Researcher: The target is a thioesterase domain-containing protein from Emiliania huxleyi.

Target sequence: MPLAGITAVRRLCTAARQYPHTVQLQTRWNDNDAFGHVNNVFYYAFMDDAVNAHLIASGVQQTRFVAESSCRYLAPLQYPQPVEVGMGVTRLGRSSVSYAIGIYSHPANAIAGGPTSGGRELCATGTFVHVYVDGAGRPTPMAECTRAALEAIRMDDGSDA

Starting minibinder: SLSINQLINEVERALDTLERLLERLAKRNTPAGRRKIRQIDEQLQRLAREFQAIFDRYPEKTPEGDRAIKRIKRKILNYVEQQIQEVIRMLRQ

Predicted complex (target, then binder):
Amino acid sequence: MPLAGITAVRRLCTAARQYPHTVQLQTRWNDNDAFGHVNNVFYYAFMDDAVNAHLIASGVQQTRFVAESSCRYLAPLQYPQPVEVGMGVTRLGRSSVSYAIGIYSHPANAIAGGPTSGGRELCATGTFVHVYVDGAGRPTPMAECTRAALEAIRMDDGSDA
Amino acid sequence: SLSINQLINEVERALDTLERLLERLAKRNTPAGRRKIRQIDEQLQRLAREFQAIFDRYPEKTPEGDRAIKRIKRKILNYVEQQIQEVIRMLRQ
């Protein structure tokens, strides 16, 4: 069993991670399962929504596939809580990109899409890996505009050497 | 100077090391080892409460809040690194 002090410090360090880009989302009535919590599959939908919202807003149209994704669930989400998805690029290759993602809940009475408010809670962490592909589905170099959009949200954590 | 994320990475790495060492110390099943483990756990819980209090005081990102977060993370890192060395010395005896 991990020591309570180690567990508490890890949780706070993970929650304090700073993401260069955030997307505000809202839980939906239909996201809740029979246990009254947002079903775990919708955590992946929040991550996918946030990553693609950045790319769409940046004008990126180059085709990409999800090569990998992961989610570690730390606390429940419930409708109608607002959701904040923090994201940043941890690795940027020739054809591939890796993201670190944090999913935060806000109190149900918070205004979705508002400024960062106190009382947010880290509910999950995740990763996404995209591979950019050509018309035959083979890995291909990112377009310059794609690379620029990803460079703009690189994590400030020393990991991209 | 390290960013907040770089400090987080260093704290997490140090906690992983300390946890492995504490598991080894616990296997010796000595009274001194059990006391040391309890002391470390209690102090880390105190530091976690200090860290939480900073979150509560600075709900929005500000330069003052960032400095406070860096300060508490350095305090935790220094404590954990000190405990790593002390536990290593106990394991060598």

Modeller: All structures and interface effects here are computational predictions, not measurements.

Researcher: The first step is K61→N with K73→Q. The binder's loop residue K61 grazes target Q18, and K73, in helix 3, grazes target A16. What happens?

Modeller: The pair is computed to be favorable and becomes the template. N61 still only brushes Q18, Q73 has no lasting contact, and binder I4 now meets A16. Shedding positive charge near an arginine-rich surface may help, but the contacts explain little.

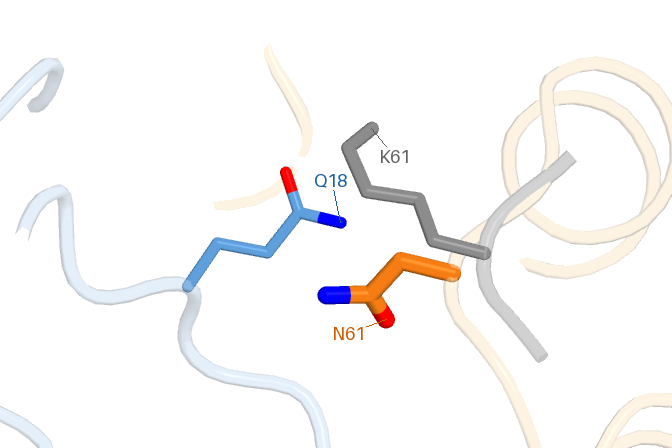
K61→N beside target Q18, with the old side chain gray, the new one orange and target residues blue. Throughout, dashed lines are the polar contacts of just the one model drawn; the description keeps to bonds found in a majority of the models.

Researcher: What about F51→L with D66→I? F51, in helix 2, rests against target L12 and A16, while D66, in helix 3, hydrogen-bonds to target Q18.

Modeller: This step is computed to be neutral, so the template stays. L51 touches L12 and C13, and I66 leaves the interface. Binder E12 gains a salt bridge to target R10, which, with some added packing, may offset the lost hydrogen bond.

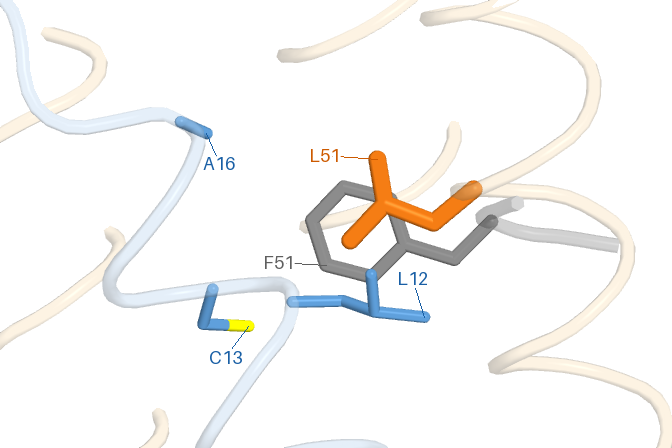
F51→L with target L12, C13 and A16.

Researcher: Next come L15→W and F55→V. L15, in helix 1, contacts target V9, and F55, in helix 2, covers target L12, A15 and A16.

Modeller: The computed result is essentially unchanged, and neither is kept. W15 spreads across target I6, V9 and R10, while the small V55 loses contact. Binder E60 also pairs with target R120, so gains and losses plausibly cancel.

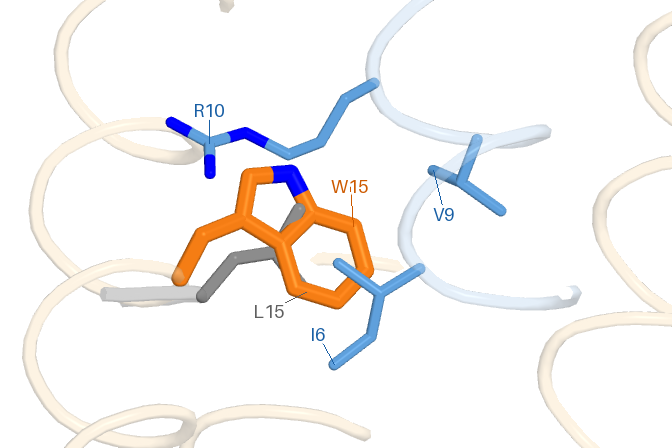
L15→W with target I6, V9 and R10.

Researcher: And F51→Y with P59→W? F51 lies against target L12 and A16, while the loop residue P59 has no consistent contact.

Modeller: Together they are computed to be favorable, giving a new template. Y51 adds target C13 to the old contacts. W59 lies against target H106, G119 and R120 and hydrogen-bonds to the G118 backbone. Its broad ring reaching a new patch is the likelier cause, though neither mutation is tested alone.

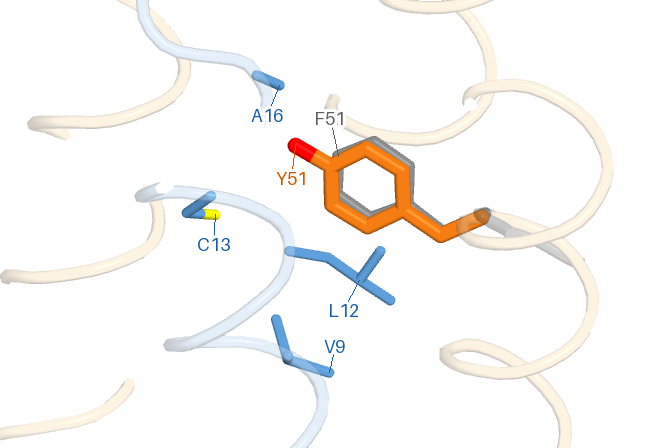
F51→Y with target V9, L12, C13 and A16.

Researcher: Now N5→D and Q6→R, in helix 1. N5 hydrogen-bonds to the backbones of target Q18 and D156 and touches Q18 and D157. Q6 leans on target D157 and G158.

Modeller: This is computed to be strongly unfavorable, and both are dropped. D5 keeps only the Q18 backbone bond, while R6 shifts to a salt bridge with D156. Aspartate lacks asparagine's hydrogen-bond donor and brings negative charge toward an acidic stretch, which probably outweighs the new pairing.

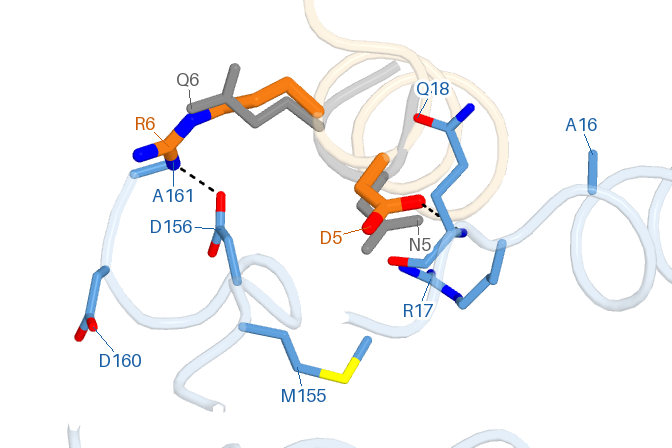
N5→D and Q6→R with target Q18, M155 and D156.

Researcher: How do I8→D and L15→Q fare? In helix 1, I8 nestles against target C13, A16 and R17, and L15 against target V9.

Modeller: They are computed to be unfavorable and are discarded. D8 retains only C13, and binder N9 and E12 both lose their bonds to R17. Q15 still touches V9, and adds packing and a backbone hydrogen bond with target I6. Placing a charge in the nonpolar site at position 8 is the likelier problem.

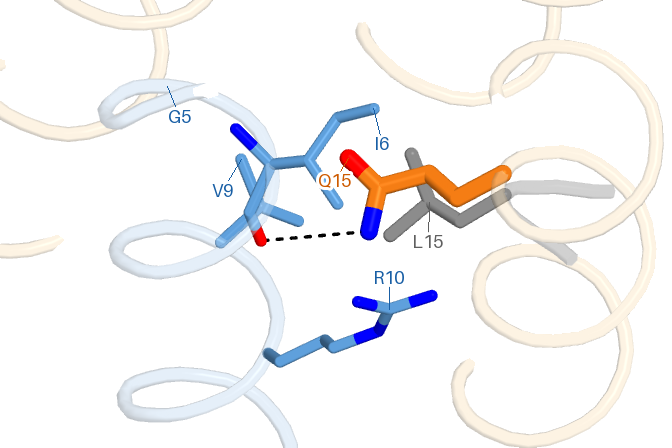
L15→Q with target G5, I6, V9 and R10.

Researcher: Consider Q6→K with D41→G. Q6 touches target D157 and G158. D41, in helix 2, contacts target L3 and hydrogen-bonds to the backbones of A4 and G5.

Modeller: The template holds, as this step is computed to be unfavorable. K6 only skims target D156, and G41 hardly reaches L3 or G5. D41 seems to cap the exposed backbone NH groups at the start of the target helix, which glycine cannot do. Glycine may also loosen the binder's own helix.

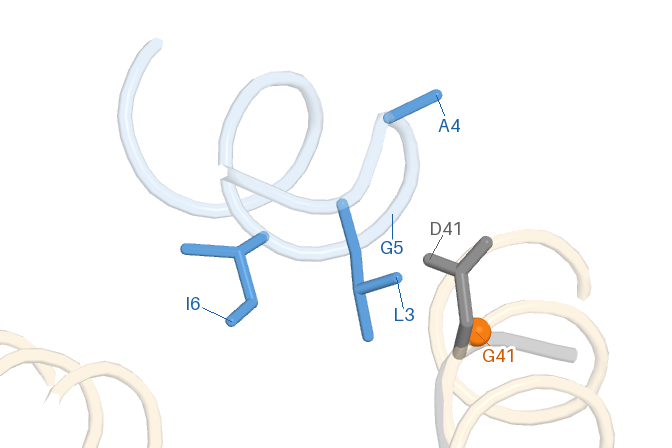
D41→G with target L3, A4, G5 and I6.

Researcher: What of V11→S and Q52→K? V11, in helix 1, meets target C13, and Q52, in helix 2, meets target L12.

Modeller: Their computed effect is negligible, and the template is retained. S11 nearly loses C13, while K52 keeps L12, presumably through its long hydrocarbon stem. Binder Y51 also loses C13, but binder L44 gains target I6 and V9, perhaps compensating.

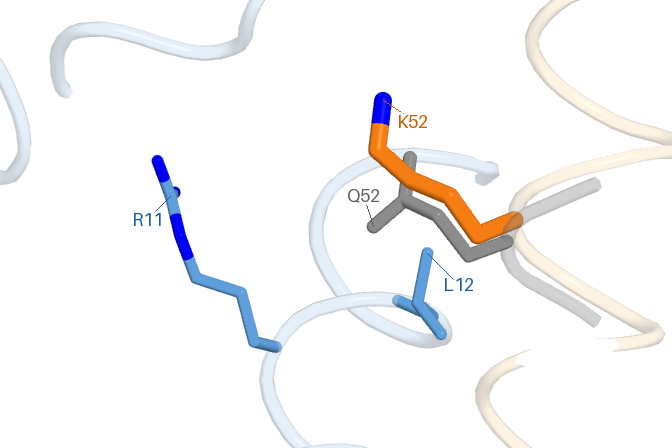
Q52→K with target R11 and L12.

Researcher: Then Y51→F with F55→L? Y51 spans target L12, C13 and A16, and F55 now covers target A15 and A16.

Modeller: This exchange is computed to be neutral and is not adopted. F51 keeps the same partners, and L55 touches L12 and A16. The tyrosine hydroxyl therefore looks dispensable, which points further toward W59 as the source of the earlier gain.

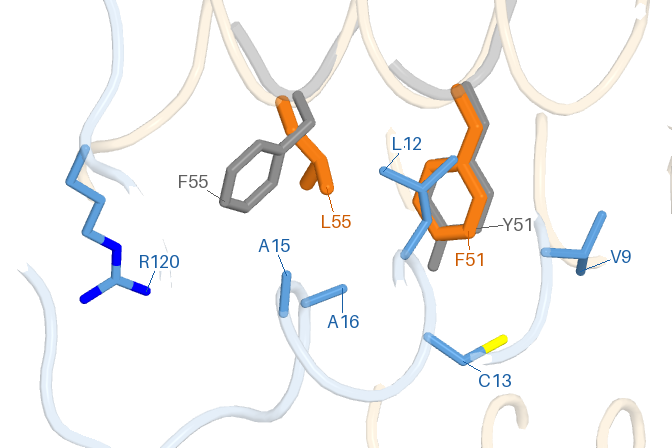
Y51→F and F55→L with target L12, C13, A15 and A16.

Researcher: Take Q52→T and D66→W. Q52 lies alongside target L12, and D66 hydrogen-bonds to target Q18.

Modeller: The combination is computed to be unfavorable, so it is set aside. The shorter T52 scarcely reaches L12, W66 replaces the hydrogen bond with packing against Q18, and binder Y51 loses target C13. Losing that bond was tolerated with I66, so tryptophan's bulk or threonine's short, branched shape is more suspect.

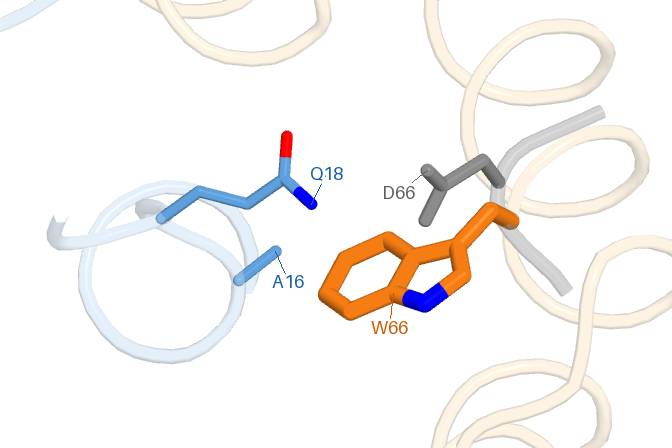
D66→W with target A16 and Q18.

Researcher: What about I8→T with D66→I? I8 contacts target C13, A16 and R17, and D66 has its bond to target Q18.

Modeller: These are computed to be unfavorable, leaving the template as it is. T8 keeps C13 and R17 but loses A16, and I66 makes no stable contact. Since I66 also appeared in a neutral step, the smaller, more polar residue at position 8 is the probable cause, consistent with D8.

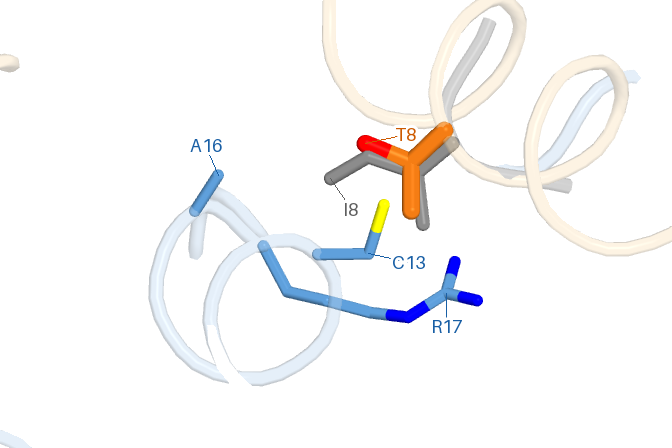
I8→T with target C13, A16 and R17.

Researcher: Next are L15→R and E19→H, in helix 1. L15 touches target V9, while E19 touches target I6 and forms a salt bridge with R10.

Modeller: The computed effect is unfavorable, and neither carries forward. R15 contacts I6 and R10, bringing like charges together. H19 keeps I6 and hydrogen-bonds to the target M1 backbone, but its salt bridge is gone, as is the one from binder D16. R10 apparently prefers acidic neighbors.

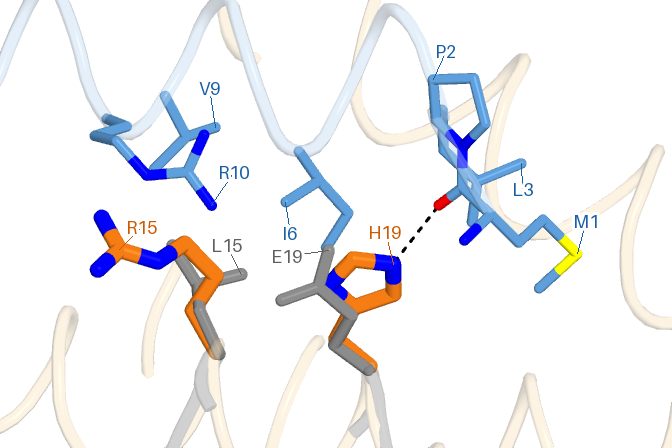
L15→R and E19→H with target M1, I6, V9 and R10.

Researcher: And N9→S with N61→S? N9, in helix 1, hydrogen-bonds to target R17 and the D157 backbone. N61 now hydrogen-bonds to target Q18.

Modeller: This is computed to make little difference, so the template stands. S9 keeps the D157 bond but loses R17, and S61 still bonds to Q18. A small hydroxyl seems sufficient at both sites, perhaps because binder E12 still holds R17.

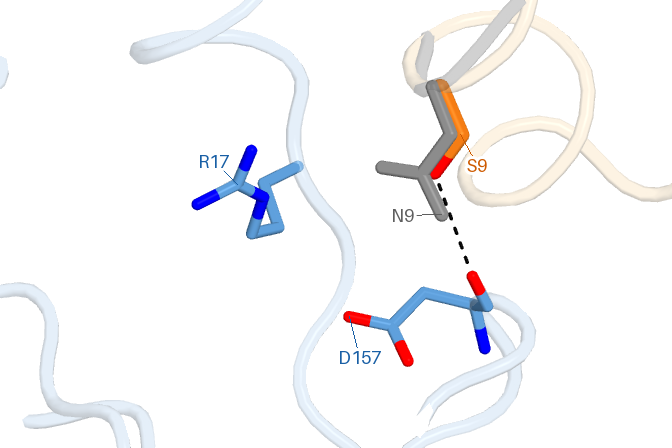
N9→S with target R17 and D157.

Researcher: Suppose N9→S comes with L22→M. N9 bonds to target R17 and D157, and L22, in helix 1, only brushes target L3.

Modeller: The pair is computed to be neutral and is not kept. S9 again retains just the D157 backbone bond, while the flexible M22 settles against L3. That added contact at the edge appears to count for little.

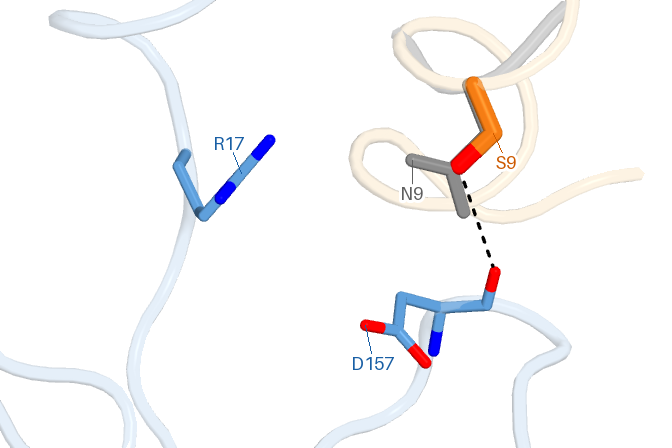
N9→S with target R17 and D157.

Researcher: How about Y51→I and F55→K? Y51 covers target L12, C13 and A16, and F55 covers target A15 and A16.

Modeller: This step is computed to be unfavorable and is dropped. I51 keeps only L12, K55 makes merely glancing contacts, including with target R120, and binder W59 loses target G119. Smaller residues were tolerated at each position separately, so uncovering this nonpolar patch from both, or placing lysine near R120, may be responsible.

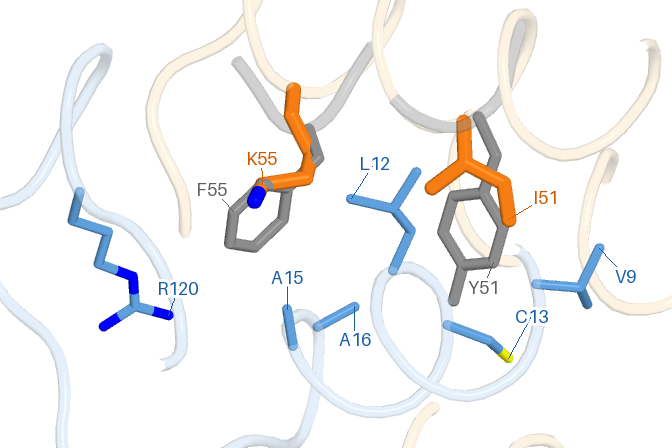
Y51→I and F55→K with target L12, C13, A15, A16 and R120.

Researcher: What happens with S3→D and Y51→F? S3, just before helix 1, hydrogen-bonds to the target D156 backbone, and Y51 contacts target L12, C13 and A16.

Modeller: They are computed to be unfavorable, so the template remains. F51 preserves its contacts, but D3 loses its hold, and binder N5 and Q6 no longer lie against target D157. Since F51 was tolerated before, repulsion between D3 and the target's aspartates is the likely explanation.

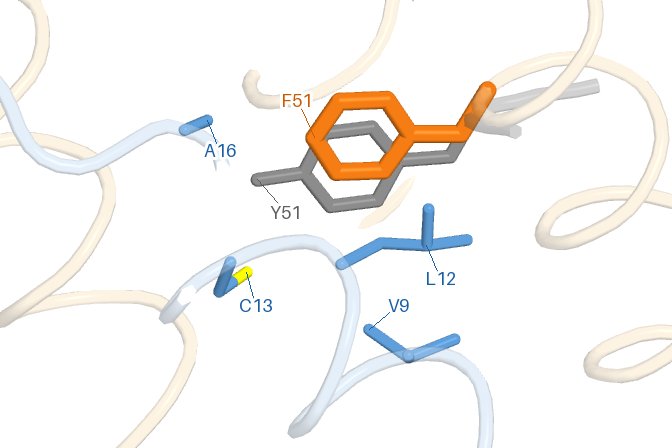
Y51→F with target V9, L12, C13 and A16.

Researcher: Which design is best overall, and what does this target want?

Modeller: The best carries K61→N, K73→Q, F51→Y and P59→W. Relative to the start, it is computed to be strongly favorable, with a confidently predicted interface.

Final sequence: SLSINQLINEVERALDTLERLLERLAKRNTPAGRRKIRQIDEQLQRLAREYQAIFDRYWENTPEGDRAIKRIQRKILNYVEQQIQEVIRMLRQ

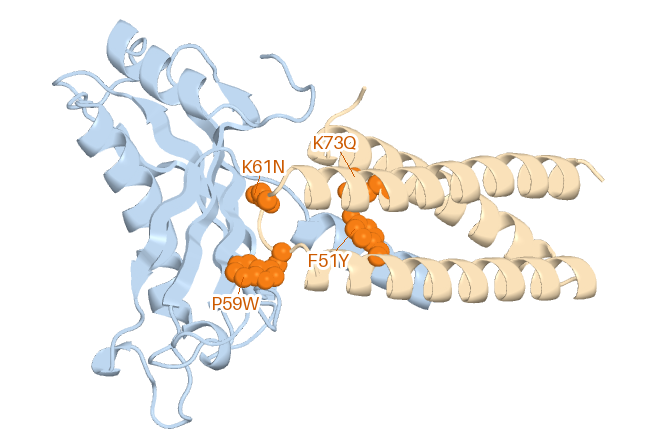
The final complex, with the target pale blue, the binder pale orange and side chains that differ from the start as orange spheres.

Modeller: The predictions favor nonpolar cover along the target helix: isoleucine at binder position 8, an aromatic ring or leucine at 51, and a hydrophobic residue at 55 and at 15. Tryptophan at 59 extends the interface to target H106 and G118 to R120.

Around that core, they favor acidic binder residues: E12 facing target R17, D16 and E19 facing target R10, and D41 capping the target helix. Near target D156 and D157, they favor the binder's neutral, polar S3, N5 and Q6. Binder positions 9, 11, 22 and 61 appear more forgiving.

They disfavor charges at binder positions 3, 5 and 6, polar residues at 8, positive charge beside target R10, and shrinking 51 while making 55 charged. Because every mutation comes paired with another, these preferences for individual positions remain inferences.